# Shaping a minibinder along a strand of a glyoxalase family protein

Our target was a glyoxalase family protein from Actinomycetes: MSVTPIPEGYTSLTPFICVDGAAKAITFYQNVFGAEVIERMDGPDGTVAHAELDFGTGRLQLGDPQEAYQIAAPEPGAAATHSIGLYCPDVDDVVARAEKAGATIREPAQTFVTGDRFASILDPFGQRWTVMTRVEDLTPAERERRVAEWAASAGG

Our starting point was this 72-residue minibinder: GKRLRVTVYLPLEDGTEVSIYLDEPLAPSDPALRRALGLIDYLAQHLAVYIRAHPQLKVKGMIPVVEVYEKN

The predicted pose of the binder on its target:
């Protein structure tokens, strides 16, 4: 075989995020999420032109703003345009590390009827994350039933 | 297992630098030298694209650095 169209270690989607202060963001993602740097290009001014991080079962790319790419870092205080969902073995541990490292805990870790324990955080670079740990496996039908029951009770 | 990190530095005339590195697993069947030479060429091509897009940067040279190491 000469080519594997989707390389080992990748899925069909690899997000690129733009953050102001990417070098510090890389350190944050290493310390909080356990990510490892696979590739990193540094510009002459201390900025990161491009980096790729390995999360074990997924990859993330990031870099500092560059005029030519017409992609901007999040504006402080603005509404998020997206959130990245991150499954991990222990959301409580990740949330604790994230808060210690300066993230805002938007929603503390809590277990939802779908079998996910999740939290919402805003990292110091303006990137929004939903951090999740699957704590109970359900069939799609059971999840749908539980959500319906929850919605009926929460409406009261 | 063993890993290979290849870094290429482009020192600039103003005393700053541009750099790129790539870090990947090193298979027992692959000689580290052959892999490193291929990675140097790959990374040098990426740096060339970057420098062409930034013609104000005056490159002084190219310094490859190769490291083989163990990871937990």
């Amino acid at each position: 075989m000469s080519v594997t169209p989707i390389p080992e270690g990748y899925t069909s989607l690899t997000p690129f995020i733009c953050v102001d202060g990417a070098a510090k963001a890389i350190t944050f993602y290493q310390n909080v999420f356990g990510a490892e740097v696979i590739e990193r290009m540094d510009g002459p001014d201390g900025t990161v032109a491009h980096a790729e991080l390995d999360f074990g079962t997924g990859r993330l790319q990031l870099g500092d703003p560059q005029e030519a790419y017409q992609i901007a870092a999040p504006e402080p205080g603005a509404a998020a345009t997206h959130s990245i969902g991150l499954y991990c073995p222990d959301v409580d541990d990740v949330v604790a590390r994230a808060e210690k490292a300066g993230a805002t805990i938007r929603e503390p870790a809590q277990t939802f009827v779908t079998g996910d324990r999740f939290a919402s955080i805003l990292d110091p670079f303006g990137q929004r994350w939903t951090v999740m740990t699957r704590v109970e496996d359900l069939t799609p039908a059971e999840r749908e039933r539980r959500v319906a029951e929850w919605a009926a009770s929460a409406g009261g | 297992g063993k890993r290979l990190r290849v870094t290429v530095y482009l020192p600039l005339e103003d005393g700053t630098e541009v750099s790129i590195y790539l870090d990947e697993p090193l298979a027992p069947s692959d000689p580290a030298l052959r892999r490193a030479l291929g990675l140097i060429d790959y990374l040098a091509q990426h740096l060339a694209v970057y420098i062409r897009a930034h013609p104000q940067l005056k490159v002084k040279g190219m310094i490859p650095v190769v490291e083989v190491y163990e990871k937990n």

Everything said here about binding, structures and outcomes alike, came from computer prediction rather than measurement.

Let's begin with the site, a target strand running from E36 to D42 and continuing into a loop at G43 and P44. The binder laid its second strand alongside, with S19, Y21 and D23 making backbone hydrogen bonds to target D42, R40 and I38, respectively. Binder I20 and Y50 rested on target M41, while binder L12, T16, V18 and L57 gathered around target P44.

Each step made one or more swaps in the working design, meaning the best so far, and was judged against it.

## Step 1: K71I

K71, on the binder's third strand, formed a salt bridge with target E36. Swapping it for isoleucine was computed to be strongly unfavorable. No reliable binding pose emerged. Isoleucine cannot pair with a carboxylate, so the lost charge was the likely cause.

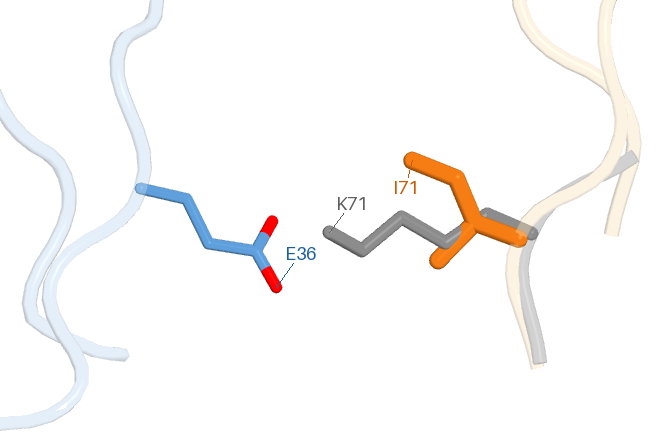
K71I overlaid on the earlier pose near target E36, with the old side chain gray, the new one orange and the target blue. Each close-up shows one of several predicted models, with close polar atoms joined by dashes; only those that persist from model to model count as bonds in the text.

## Step 2: Y21H

Histidine replaced binder Y21, whose ring lay against target V37 and R40. This was computed to be highly unfavorable, and the binder could not be placed with confidence. The smaller, more polar ring probably covered that surface less well.

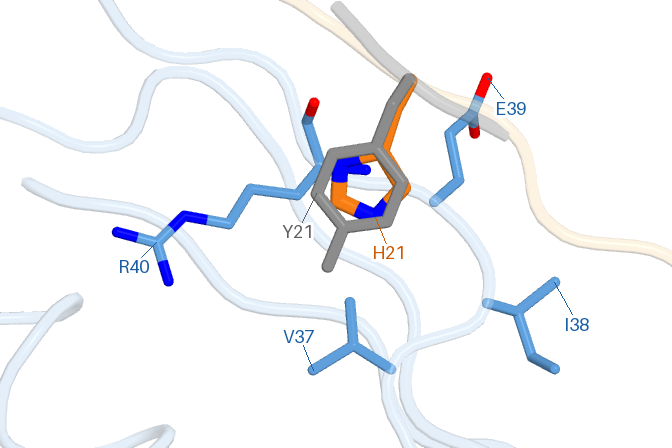
Y21H superimposed on the earlier pose, beside target V37, I38, E39 and R40.

## Step 3: R3L/L22S

Binder R3, on the first strand, had no consistent target contact, and L22, on the second, only grazed target I38 and E39. Changing them to leucine and serine was computed to be very unfavorable. No dependable pose remained, and such sparse original contacts did not explain why, or which swap mattered.

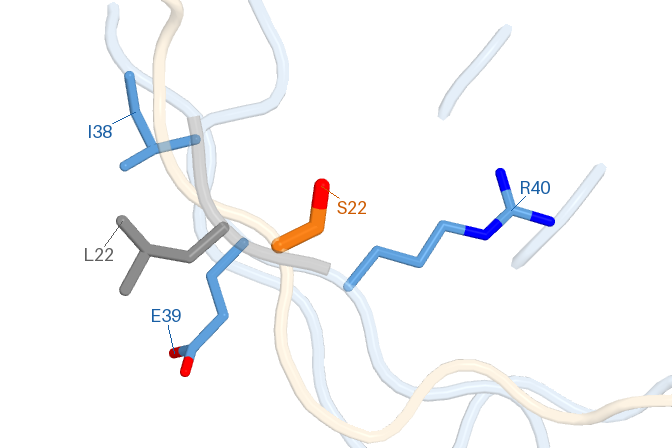
L22S laid onto the earlier pose, with target I38, E39 and R40.

## Step 4: D23I

Isoleucine went in for binder D23, whose backbone paired with target I38. The swap was computed to be favorable, and I23 entered the working design. The backbone bond persisted and no new contact appeared, so the contacts alone did not explain the gain. Isoleucine generally suits a strand better than aspartate does, and may have steadied the pairing.

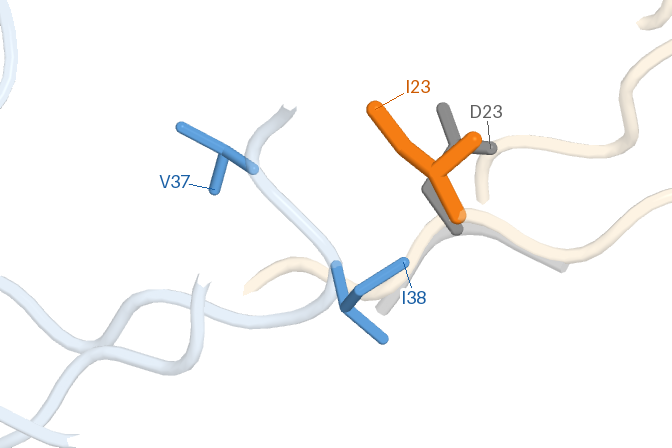
D23I beside target V37 and I38.

## Step 5: Y21E

Back at binder Y21, glutamate replaced the ring covering target V37 and R40. The result was computed to be unfavorable by a wide margin. The backbone bond to R40 survived, but the packing on both residues vanished. You might expect glutamate to pair with arginine, yet no salt bridge appeared, and the ring's broad surface seemed to be what counted.

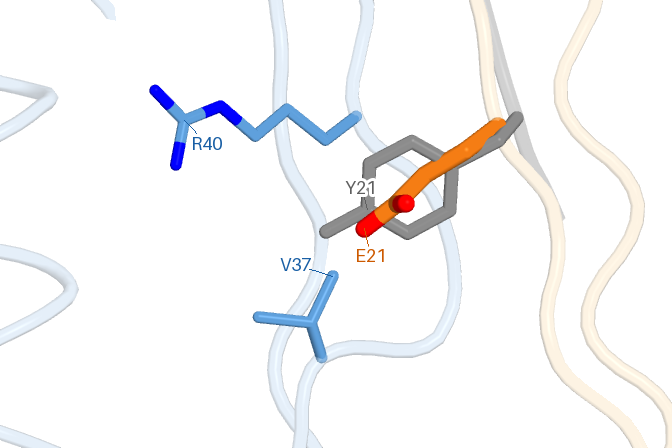
Y21E with target V37 and R40.

## Step 6: Y42L/L47V

On the binder's helix, Y42 had no lasting target contact and L47 just brushed target M41. Shrinking them to leucine and valine was computed to be unfavorable. Neither new residue held a contact, although binder H46 gained a hydrogen bond to target E39. Smaller side chains may have loosened the helix's packing, but their effects could not be separated.

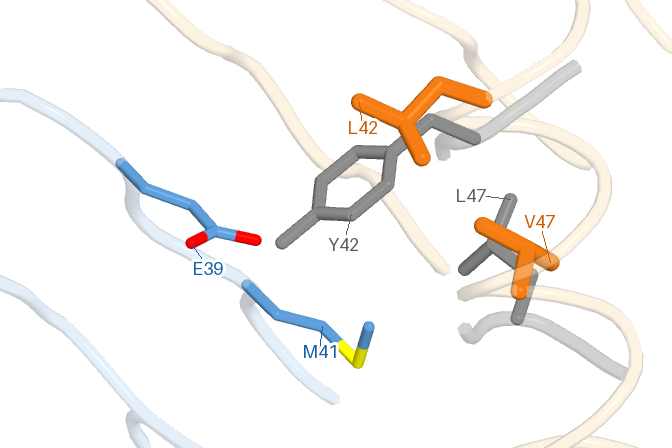
Y42L/L47V near target E39 and M41.

## Step 7: H46K

Binder H46, also on the helix, lightly touched target M41. Lysine there was computed to be favorable, and it joined I23 in the working design. K46 lay against target E39 and formed a salt bridge with it, while binder I20 also gained contact with E39. A long, flexible, positively charged side chain plausibly suited that glutamate better than a mostly neutral histidine.

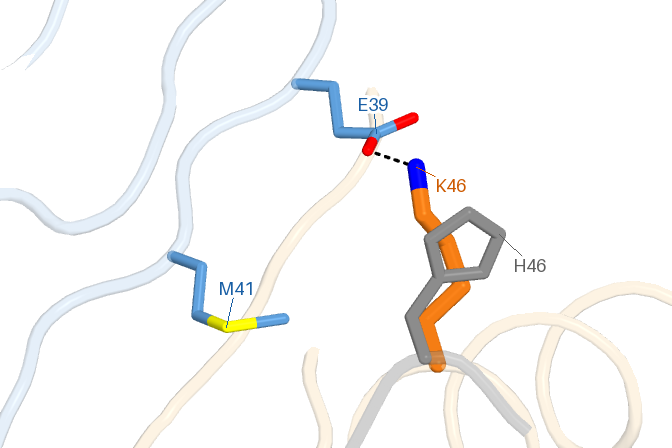
H46K beside target E39 and M41.

## Step 8: T16S

Serine replaced T16, which sat on the binder's second strand against target P44. The change was computed to be neutral, so threonine stayed. Serine still met the proline, suggesting that threonine's methyl group added little.

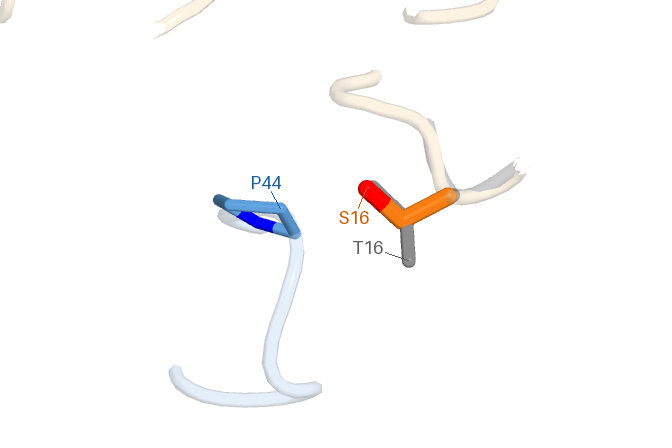
T16S next to target P44.

## Step 9: S19Q/K46Y

Glutamine replaced binder S19, the backbone partner of target D42, and tyrosine replaced binder K46, the charge partner of target E39. Together they were computed to be strongly unfavorable, leaving no trustworthy pose. Losing the salt bridge was one plausible reason, though the longer glutamine could also have contributed.

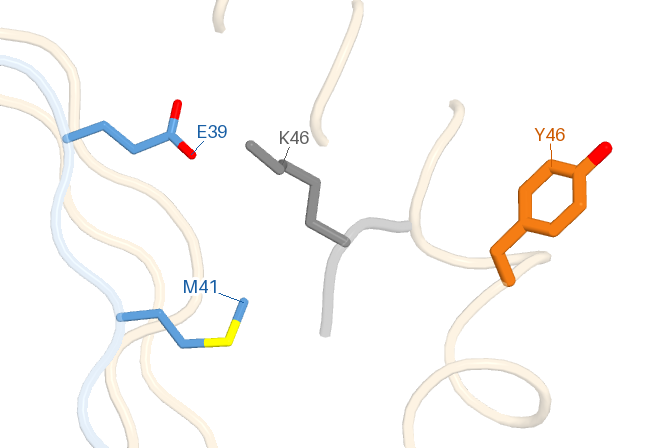
K46Y overlaid on the earlier pose, with target E39 and M41.

## Step 10: T16A

Here binder T16, against target P44, became alanine. This was computed to be neither favorable nor unfavorable, and the working design stood. Alanine kept the proline contact, so the hydroxyl group appeared dispensable as well.

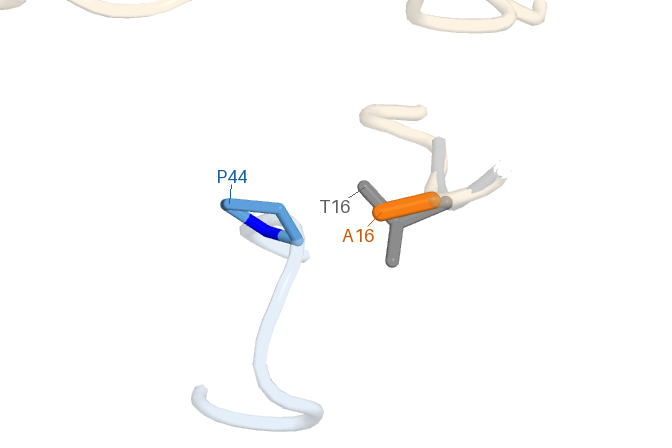
T16A beside target P44.

## Step 11: I20A/Y21E

Binder I20 rested on target E39 and M41, and its neighbor Y21 on target V37 and R40. Swapping them for alanine and glutamate was computed to be unfavorable. A20 retained only M41, and E21 only its backbone bond, while binder L22 and Y42 settled against target E39. Given step 5, the missing tyrosine ring was the likelier problem.

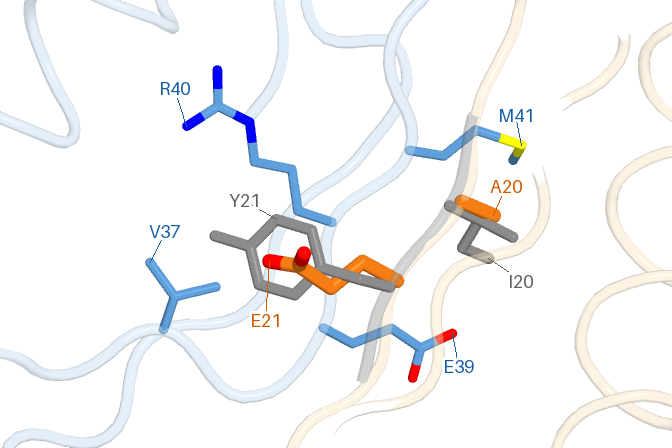
I20A/Y21E with target V37, E39, R40 and M41.

## Step 12: V18E/I23V

Along the binder's second strand, V18 lay against target G43 and P44, and I23 paired with target I38. Changing them to glutamate and valine was computed to be highly unfavorable, and the pose became uncertain. Putting a charge into the largely nonpolar cluster around the proline probably cost more than trimming isoleucine, but neither swap was tried alone.

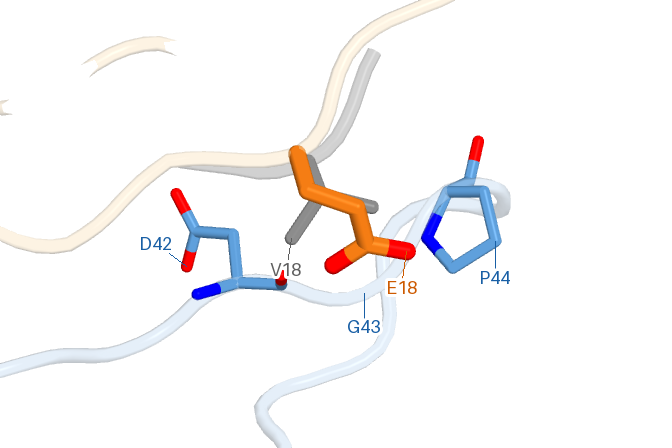
V18E near target D42, G43 and P44.

## Step 13: T16I

Isoleucine now took the place of binder T16 beside target P44. The swap was computed to be very unfavorable, with no convincing placement of the binder. Since serine and alanine had been tolerated, a larger, greasier side chain may have disturbed this corner, though no reliable contacts were available to confirm it.

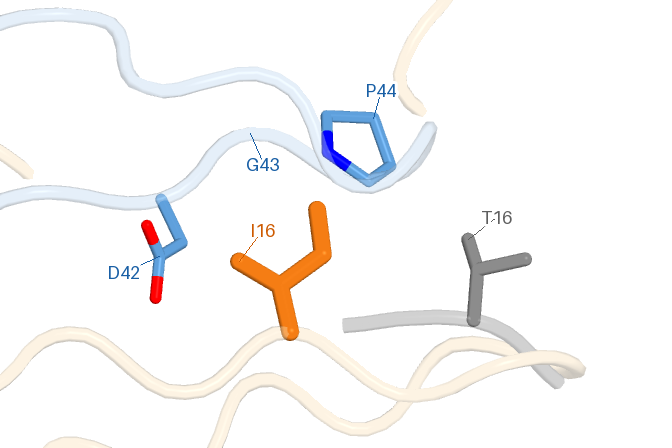
T16I superimposed on the earlier pose, with target D42, G43 and P44.

## Step 14: H54L

H54, in a binder loop, made glancing contact with target Q66. Leucine in its place was computed to be unfavorable. It kept no regular contact with the target. Perhaps this spot preferred a polar residue, but so faint an interaction explained little.

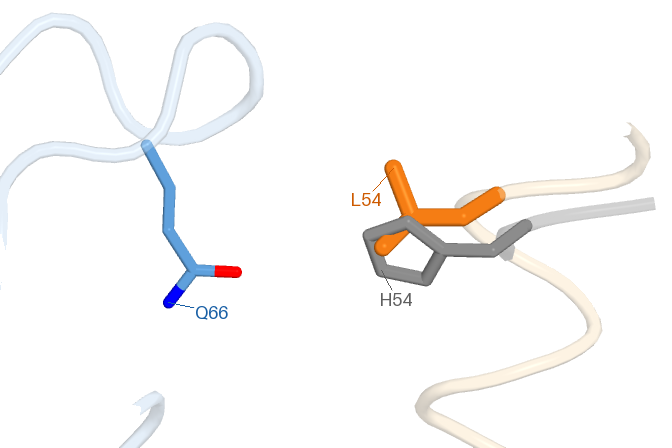
H54L near target Q66.

## Step 15: I20W

Tryptophan replaced binder I20, which lay over target E39 and M41. The outcome was computed to be unfavorable. W20 kept both contacts and added a hydrogen bond to E39. But consider its neighbors: binder K46 lost its packing and salt bridge with E39, and binder Y50 lost contact with target A49. The bulky ring probably crowded the helix away.

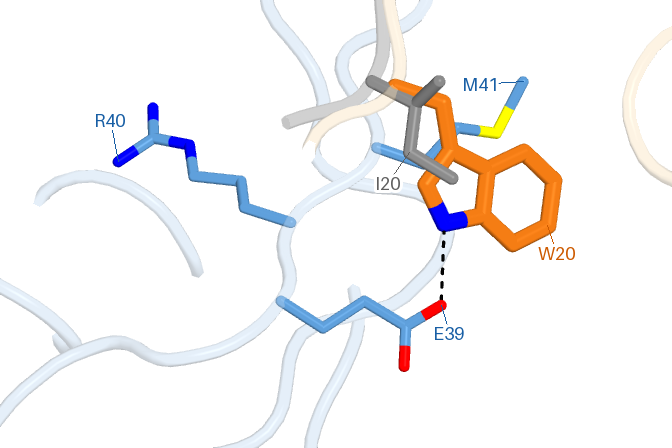
I20W with target E39, R40 and M41.

## Step 16: T16D

Binder T16, resting on target P44, became aspartate. The net effect was computed to be neutral, and the swap was not kept. D16 still touched P44 and hydrogen-bonded to the backbone of target D45, but it sat near that residue's negative charge, and binder L12 and V18 lost their packing on P44. Gains and losses apparently canceled.

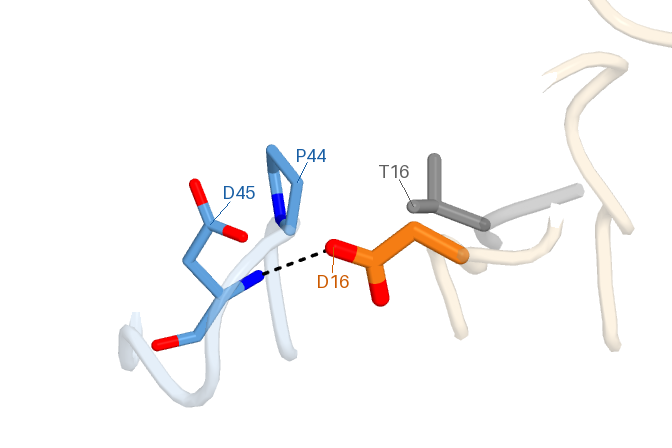
T16D beside target P44 and D45.

## Step 17: I20A/L22R

Alanine replaced binder I20, which covered target E39 and M41, and arginine replaced binder L22, which skimmed target I38 and E39. The pair was computed to be favorable, and both entered the working design.

A20 kept the M41 contact. R22 lay along target I38 and E39, formed a salt bridge with E39 and hydrogen-bonded to target Y10, though it approached the like charge of target R59. Binder Y42 also came against E39. Arginine's new partners likely outweighed the repulsion, and alanine may have made room, but the credit belonged to the pair.

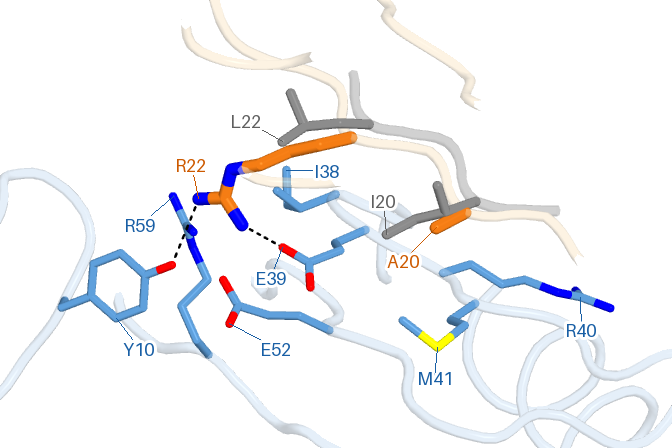
I20A/L22R among target Y10, I38, E39, R40, M41, E52 and R59.

## Step 18: A20V/Y42W

Binder A20 touched target M41, while binder Y42 both leaned on and hydrogen-bonded to target E39. Enlarging them to valine and tryptophan was computed to make little difference, so neither was carried forward. V20 held the M41 contact, but W42 scarcely reached E39. Either the tyrosine's contacts mattered little or valine made up for them.

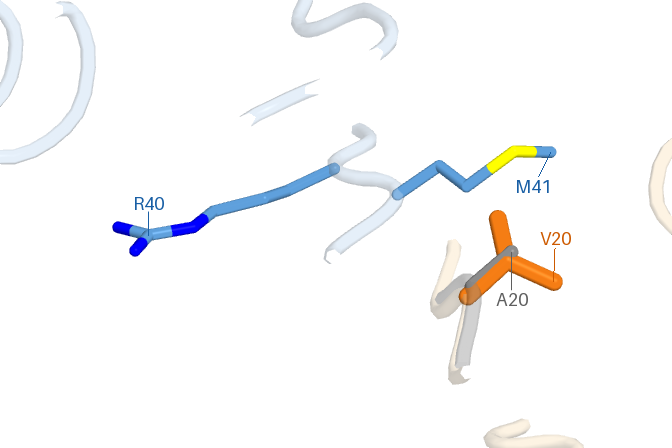
A20V beside target R40 and M41.

## What this target wanted from a binder

The best design came from step 17, carried I20A/L22R/D23I/H46K, and was computed to be far more favorable than the start, with a confidently predicted interface: GKRLRVTVYLPLEDGTEVSAYRIEPLAPSDPALRRALGLIDYLAQKLAVYIRAHPQLKVKGMIPVVEVYEKN

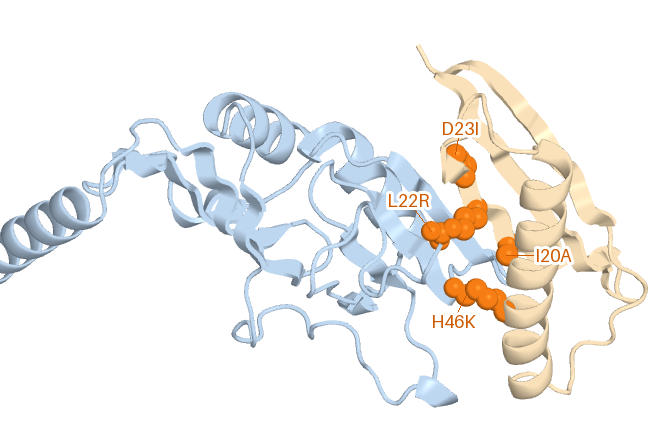
The whole final complex, with the target pale blue, the binder pale orange and the side chains that differ from the start as orange spheres.

So what should you take away? The predictions favored a binder strand paired with target D42, R40 and I38 through positions 19, 21 and 23, with strand-friendly isoleucine at 23 and tyrosine at 21 to cover target V37 and R40.

They also favored positive side chains facing the target's glutamates: binder K71 for E36, and binder K46 and R22 for E39. Target M41 was covered by a compact nonpolar residue at binder position 20, together with L47 and Y50. Around target P44, the preferred design kept binder L12, V18 and L57, while position 16 accepted several small residues.

The predictions argued against histidine or glutamate at binder position 21, tryptophan at 20, isoleucine at 16 or 71, and leucine at 54. Less directly, paired swaps warned against a negative charge at 18 and against giving up the lysine at 46. Above all, they favored new contacts that left the neighboring ones intact.